Student: The target is a CRM domain-containing protein from Amylolactobacillus: MLNGKQKRYLRSLAMKQRATMQVGKAGITEAVIKQLQNEIEKNELLKISLLQNTVVEPAEVQVEIQATDATIEFVQKIGRNMVFYKRATEPKNRNISAHVGKLK

The starting nanobody, numbered sequentially along its chain, is: QVQLVESGGGLVQPGRSLRLSCAASGYIGTIAYMAWYRQAPGKQRELVASITILGVTKYADSVKGRFTISRDNGKNTVYLQMNSLKPEDTAVYYCNVGVGKYWGQGTQVTVSS

Predicted starting complex, target first:
């Protein structure tokens, strides 16, 4: 579970990034969820933009992505962007989590 | 514009089965999160079962092993198979889509001898 320093660090990183993925008119599909799982495992930080034409609610995104992996943590919603974090299972992908683990 | 239509409720004796259906219309694409809730008189509405787009299910402890949620993505329809019904299962059952966003009108299930 992330502490306040860790969340602040992740928020600062997320503010500098463009959205990794977008959810629009088609909503949340199986392909979208599978792509989200791959992206967050690879990059540890996932920024999702809810386009204005979507009927998908933030709560639905959170439920759908976390249902497949309980280790995925919700970091913040900034406007129409949602930020999630996961410590990668593959050691070679643990770039962000290596630093997050030092913040206590 | 999204409309949810429940069906399959009724009056049954304890130990019998019912199958609830909820069809969604007016939604573009495949609905992701689908759930069944129920509300007995004088009680709060409670989650009975939910199912995600990838088929991950969740059940209330009181119905585990007796109820099964399933979905047909091609029809945007969610089902609740209710076996071994008990008087405690008496409630209005509601279909829910979008984690509390869209609700059906409810269908009455009454389990009584």
């Amino acid at each position: 579970m992330l502490n306040g320093k860790q969340k602040r660090y992740l928020r600062s990183l997320a503010m500098k990034q463009r959205a990794t993925m977008q959810v629009g008119k088609a909503g949340i599909t199986e392909a979208v969820i599978k792509q989200l799982q791959n992206e967050i495992e690879k990059n540890e930080l996932l920024k999702i933009s809810l386009l204005q034409n979507t009927v998908v609610e933030p709560a639905e995104v959170q439920v759908e992505i976390q249902a497949t992996d309980a280790t995925i943590e919700f970091v913040q919603k900034i406007g129409r962007n949602m930020v999630f974090y996961k410590r990668a299972t593959e050691p070679k992908n643990r770039n962000i989590s290596a630093h997050v683990g030092k913040l206590k | 514009q999204v409309q949810l239509v429940e069906s399959g409720g009724g009056l049954v004796q304890p130990g019998r089965s019912l199958r609830l259906s909820c069809a969604a219309s007016g939604y573009i694409g495949t609905i992701a999160y689908m759930a069944w809730y129920r509300q007995a008189p004088g009680k709060q509405r409670e989650l009975v079962a939910s199912i995600t787009i990838l088929g991950v299910t969740k059940y209330a402890d009181s119905v585990k092993g007796r109820f099964t949620i399933s979905r047909d993505n091609g029809k945007n329809t969610v089902y609740l198979q209710m076996n071994s019904l008990k008087p405690e299962d008496t409630a209005v059952y509601y279909c829910n889509v979008g984690v509390g966003k869209y609700w059906g009108q409810g269908t009455q299930v009454t389990v009584s001898s």

Tutor: Every structure here is computed, and every verdict on binding is a prediction from a modelled interface, not a measurement.

Student: What happens in round one, with I28R in the binder's CDR1 and G98V in its CDR3?

Tutor: Predicted affinity decreases sharply. Binder I28 originally rests against target K25, while G98 grazes target E57 and E60. The variant has no reliable pose. Arginine might repel the lysine, or valine might crowd the glutamates, but their effects cannot be separated.

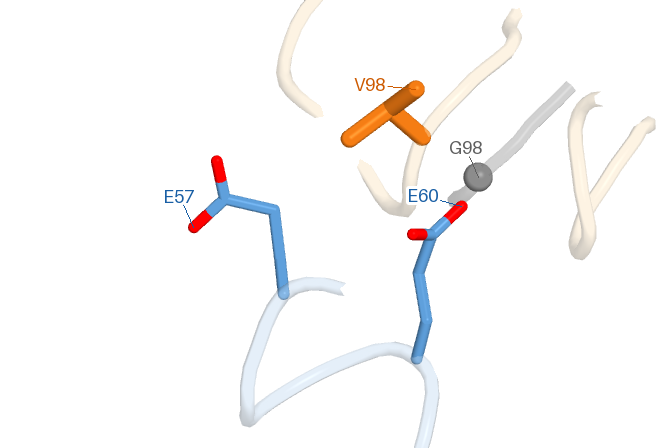
G98V near target E57 and E60, with the old side chain gray, the new one orange and target residues blue. Here and below, any dashes link polar atoms that lie close in one sampled model; some don't hold up in repeat predictions, and the text doesn't count them.

Student: What about G98Y alone?

Tutor: It is predicted to impair binding severely, and the model cannot place the binder with confidence. Glycine's small size or backbone freedom may be needed beside target E57 and E60.

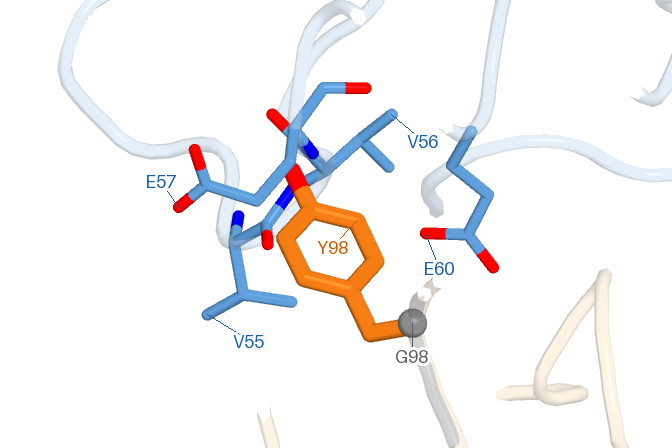
G98Y laid onto the earlier pose, near target V55, E57 and E60.

Student: And I53L in CDR2, together with V99F in CDR3?

Tutor: Predicted affinity decreases. Leucine keeps the backbone hydrogen bond to target E64, but its packing moves from target T29, E30 and E64 to I28 and T29. Phenylalanine meets the same target A59, E60 and V63 as valine, so its ring finds no new partners. Either could be responsible.

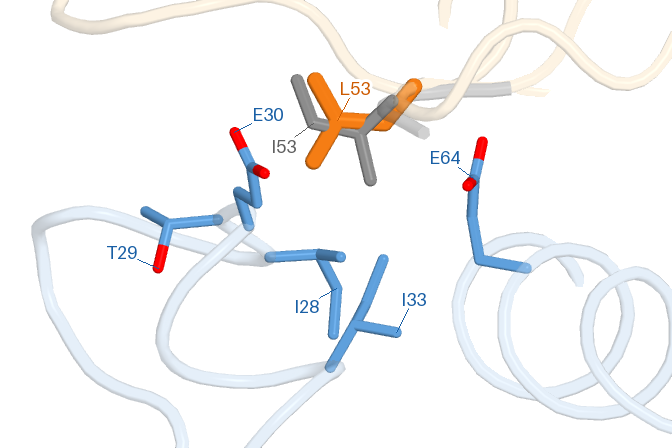
I53L among target I28, T29, E30, I33 and E64.

Student: How does A32R in CDR1 fare with I53H?

Tutor: The pair is predicted to impair binding greatly. Binder A32 fits against target I28, E60 and E64, and binder I53 lies close by. No dependable pose remains, so I can only suggest that this patch prefers nonpolar residues to a long arginine or a polar histidine.

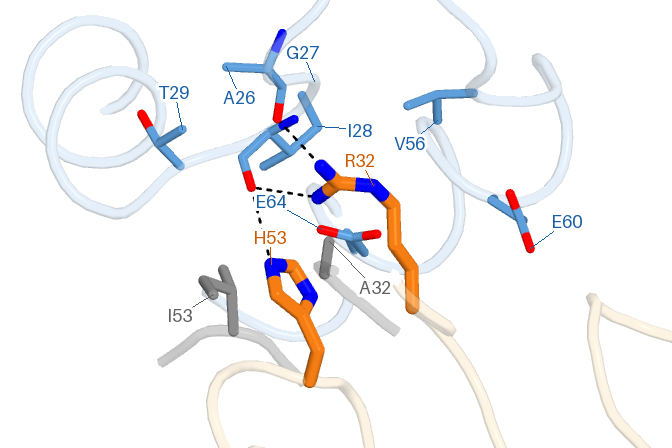
A32R and I53H near target I28, T29, E60 and E64.

Student: Suppose V56K in CDR2 accompanies G98V?

Tutor: Predicted affinity decreases steeply. Binder V56 normally touches target A67, but the variant's placement is too uncertain to read contacts. Every variant replacing G98 shares that problem, which casts suspicion on that position.

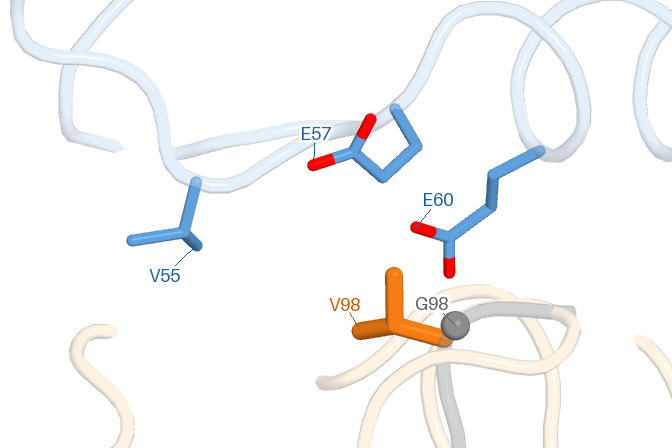
G98V laid onto the earlier pose, near target V55, E57 and E60.

Student: What does I28L do?

Tutor: It is predicted to improve binding, and it joins the working design. Leucine gives up isoleucine's packing on target K25 and has no stable partner itself. However, binder Y27 gains a hydrogen bond to the K25 backbone, and binder T30 forms a backbone-to-backbone bond with target A26. Moving the side chain's branch away from the backbone may let CDR1 settle against this target loop.

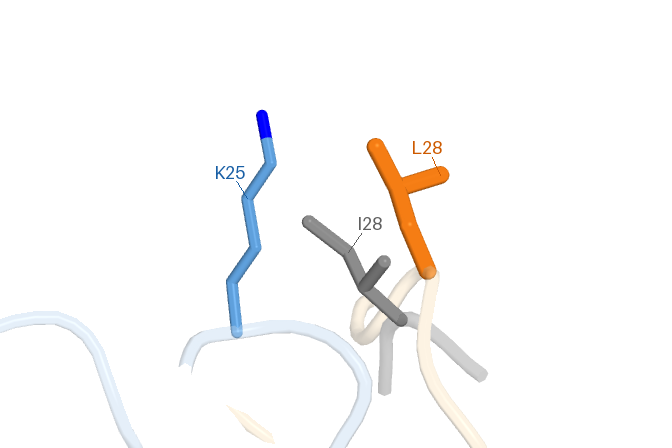
I28L beside target K25.

Student: On that background, what about Y33K in CDR1?

Tutor: Predicted affinity decreases a great deal. Tyrosine packs on target E60 and V63, with backbone hydrogen bonds to E60 and E64, whereas lysine keeps only V63. Binder L28 picks up target K25, but the binder's Y27 bond and V56 packing disappear. A positive charge near glutamates sounds attractive, yet no salt bridge forms; a ring may seat this position better.

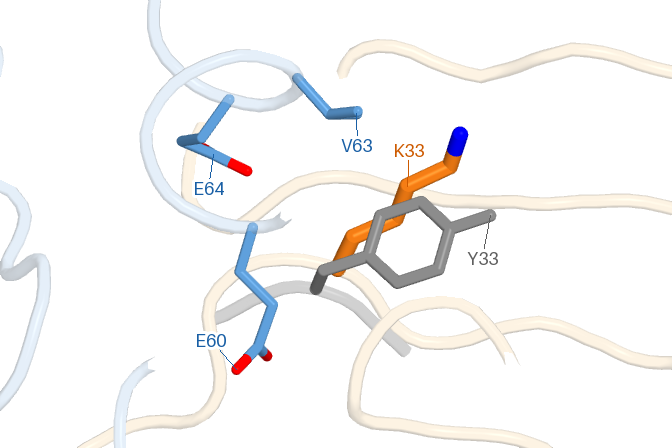
Y33K near target E60, V63 and E64.

Student: How about L54F in CDR2?

Tutor: That replacement is predicted to impair binding heavily. Leucine sits on E30 and I33 of a target helix. Phenylalanine also reaches target I28 and T29, but the binder shifts, losing its Y27 and T30 hydrogen bonds and A32's packing on target I28. The ring seems to gain contacts by displacing CDR1.

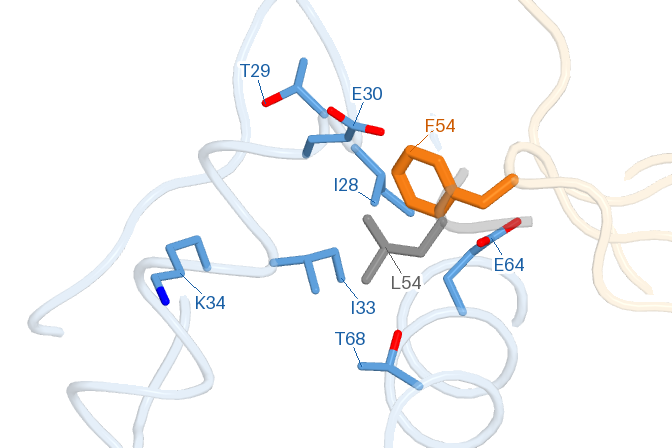
L54F near target I28, T29, E30 and I33.

Student: What comes of G29L in CDR1 with I53P?

Tutor: Predicted affinity decreases markedly, with no trustworthy pose. Binder G29 only brushes target K25 and A26, while I53 packs on target T29, E30, I33 and E64. Proline lacks the amide hydrogen that probably makes the backbone bond to E64, though leucine's share is unknown.

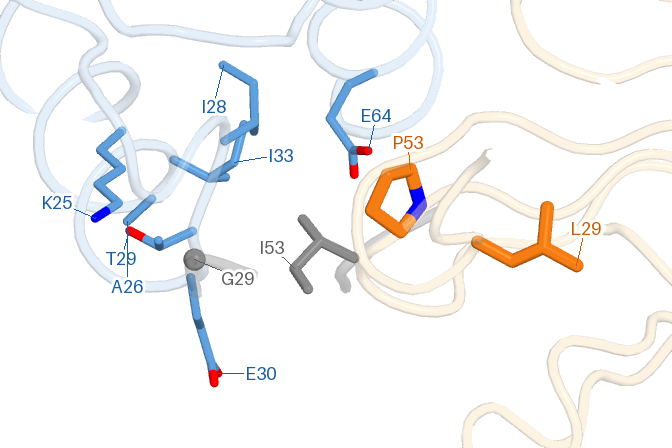
G29L and I53P near target K25, A26, E30 and E64.

Student: And I53L paired with V99P?

Tutor: Together they are predicted to impair binding severely. Binder V99 lies on target A59 and E60 in the working design, but the variant yields no convincing complex. Since I53L retains a pose alongside V99F, proline may be distorting CDR3, although the backgrounds differ.

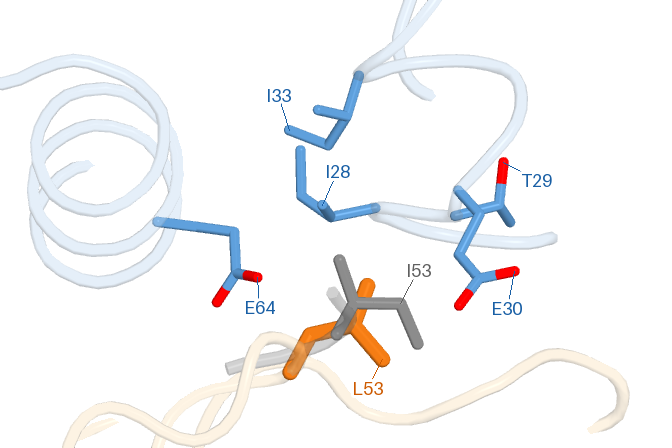
I53L near target T29, E30, I33 and E64.

Student: What does the model make of L54Y?

Tutor: Predicted affinity decreases sharply, and the binder has no clear placement. Taken with phenylalanine, this suggests that an aromatic ring fits poorly where leucine meets target E30 and I33.

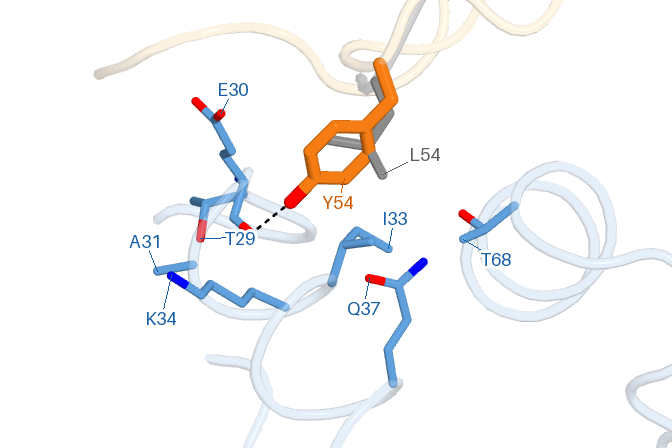
L54Y near target E30, I33, K34 and Q37.

Student: What about V56M?

Tutor: It is predicted to impair binding. Methionine keeps valine's contact with target A67 and extends to T68, but the CDR1 hydrogen bonds to target K25 and A26 vanish. The longer side chain may nudge the binder away from that loop.

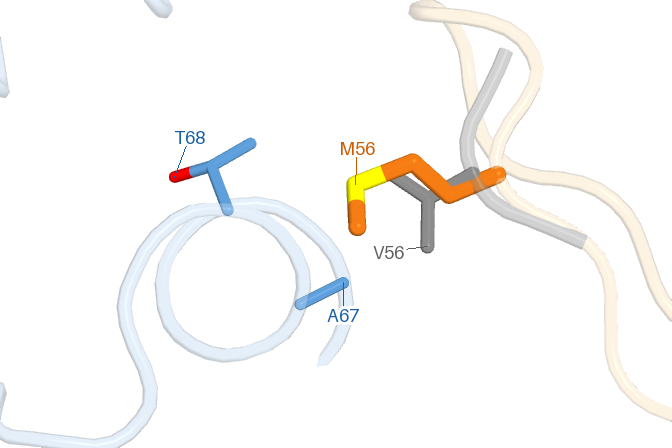
V56M beside target A67 and T68.

Student: And V56K with G100N in CDR3?

Tutor: Predicted affinity decreases. Lysine still touches target A67, and neither residue at binder position 100 holds a contact. Binder T52 gains a hydrogen bond to target E64, and A32 trades target I28 for E60. The two CDR1 bonds disappear as with methionine, hinting at length at position 56, though asparagine may contribute.

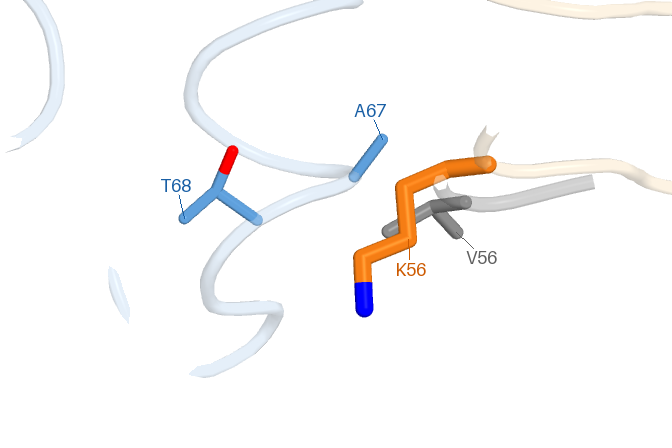
V56K beside target A67 and T68.

Student: How do L28T and L54G fare together?

Tutor: They are predicted to impair binding greatly. Threonine skims target K25 and V55, where leucine has no lasting contact, and glycine gives up the packing on target E30 and I33. Binder I53 also leaves target E30, and the Y27 and T30 bonds go. Stripping a hydrophobic side chain is plausibly costly, but threonine also restores early branching at position 28.

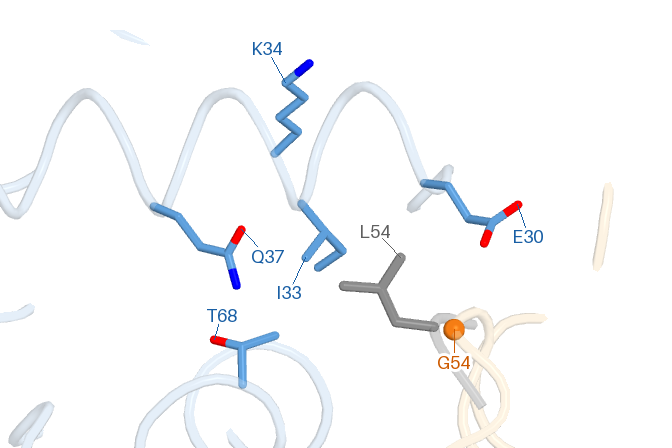
L54G near target E30, I33 and K34.

Student: What happens with G29W and Y33H?

Tutor: Predicted affinity increases, and both enter the working design. Tryptophan lays a broad nonpolar face on target A26 and V55, where glycine offers almost nothing. Histidine keeps target V63 and the backbone bond to E64, but releases E60. Binder T52 gains target A67, and K101 bonds to the target V55 backbone, while Y27 loses its contacts and I53 stops packing on target E64. The added surface may outweigh those losses, but neither replacement is tested alone.

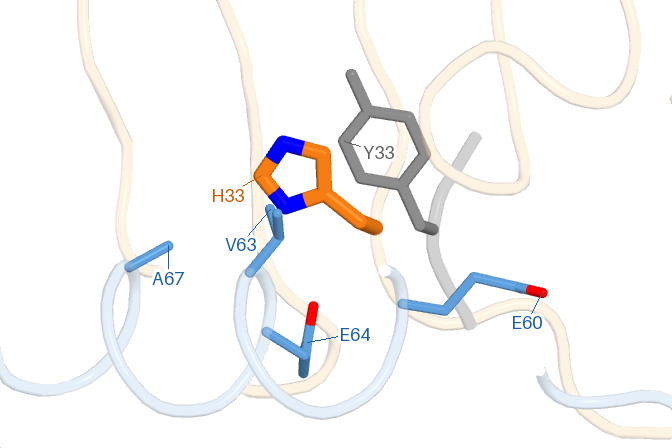
Y33H near target E60, V63, E64 and A67.

Student: From there, what about H33M with V56Y?

Tutor: The combination is predicted to impair binding heavily. Methionine keeps target V63 but loses the backbone bond to E64. Tyrosine touches target T68, as valine now does. Binder I53 regains packing on target E64, but T30 loses its hold on target A26 and T29, and K101 its bond to target V55. Both the missing ring at 33 and the bulk at 56 echo earlier setbacks.

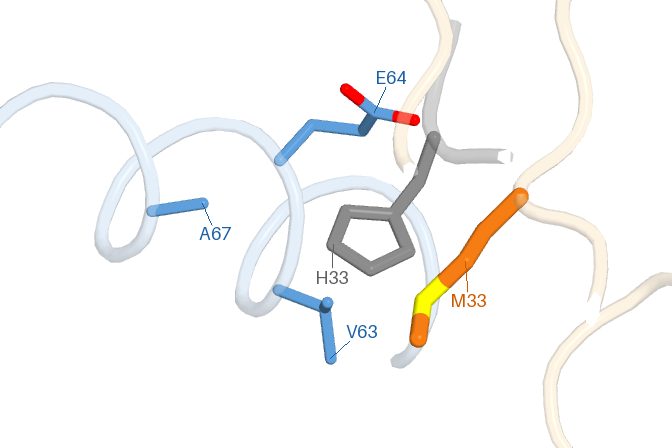
H33M near target V63, E64 and A67.

Student: What is the effect of K101Q in CDR3?

Tutor: Predicted affinity decreases steeply. Lysine forms a salt bridge with target E57 and a hydrogen bond to the target V55 backbone. The shorter, neutral glutamine merely grazes E57, so charge and reach both appear important.

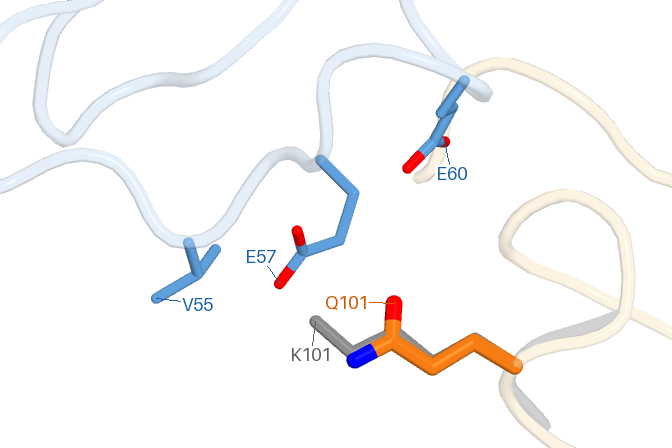
K101Q near target V55, E57 and E60.

Student: And V99I?

Tutor: It is predicted to impair binding greatly. Isoleucine touches target E60 and V63 just as valine does. Binder A32 and H33 gain contacts with target E60, while H33 loses V63. The extra carbon may disturb a snug fit, but the contacts do not explain so large a drop.

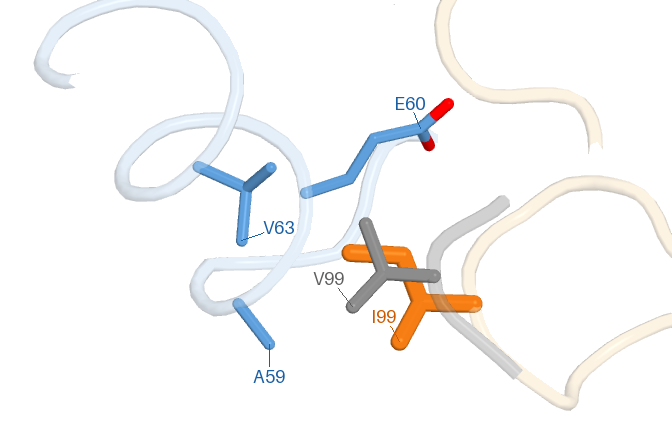
V99I near target A59, E60 and V63.

Student: Which design comes out best overall?

Tutor: The one carrying I28L, G29W and Y33H, which has a confidently modelled interface and far higher predicted affinity than the start: QVQLVESGGGLVQPGRSLRLSCAASGYLWTIAHMAWYRQAPGKQRELVASITILGVTKYADSVKGRFTISRDNGKNTVYLQMNSLKPEDTAVYYCNVGVGKYWGQGTQVTVSS

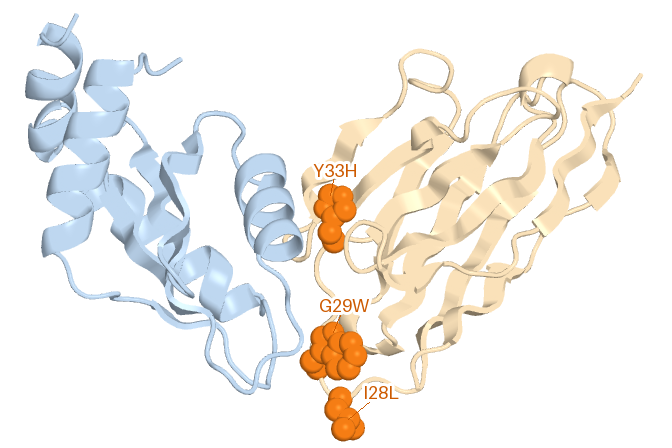
The final complex, with the target pale blue, the binder pale orange and side chains that differ from the start as orange spheres.

Student: So what does this target want from a binder?

Tutor: Against the target's loops, the predictions favor leucine at binder position 28, a backbone bond from T30 to target A26, and lysine at 101 reaching target V55 and E57. They also favor tryptophan at 29 over target A26 and V55, at least when paired with H33.

Along the target's helices, they favor a ring at binder position 33 on target V63, with backbone bonds from 33 and 53 to target E64. Binder I53 and L54 supply aliphatic packing on target E30 and I33, A32 and T52 lie against target E64, and compact valines suit 56 and 99.

They argue against replacing binder G98, putting aromatics at 54, lengthening 56 or 99, introducing lysine at 33 and neutralizing 101. Proline at 53 or 99 and arginine at 28 or 32 also look unfavorable, though these appear only in pairs. Here, extra contacts at one position often come with the loss of hydrogen bonds elsewhere.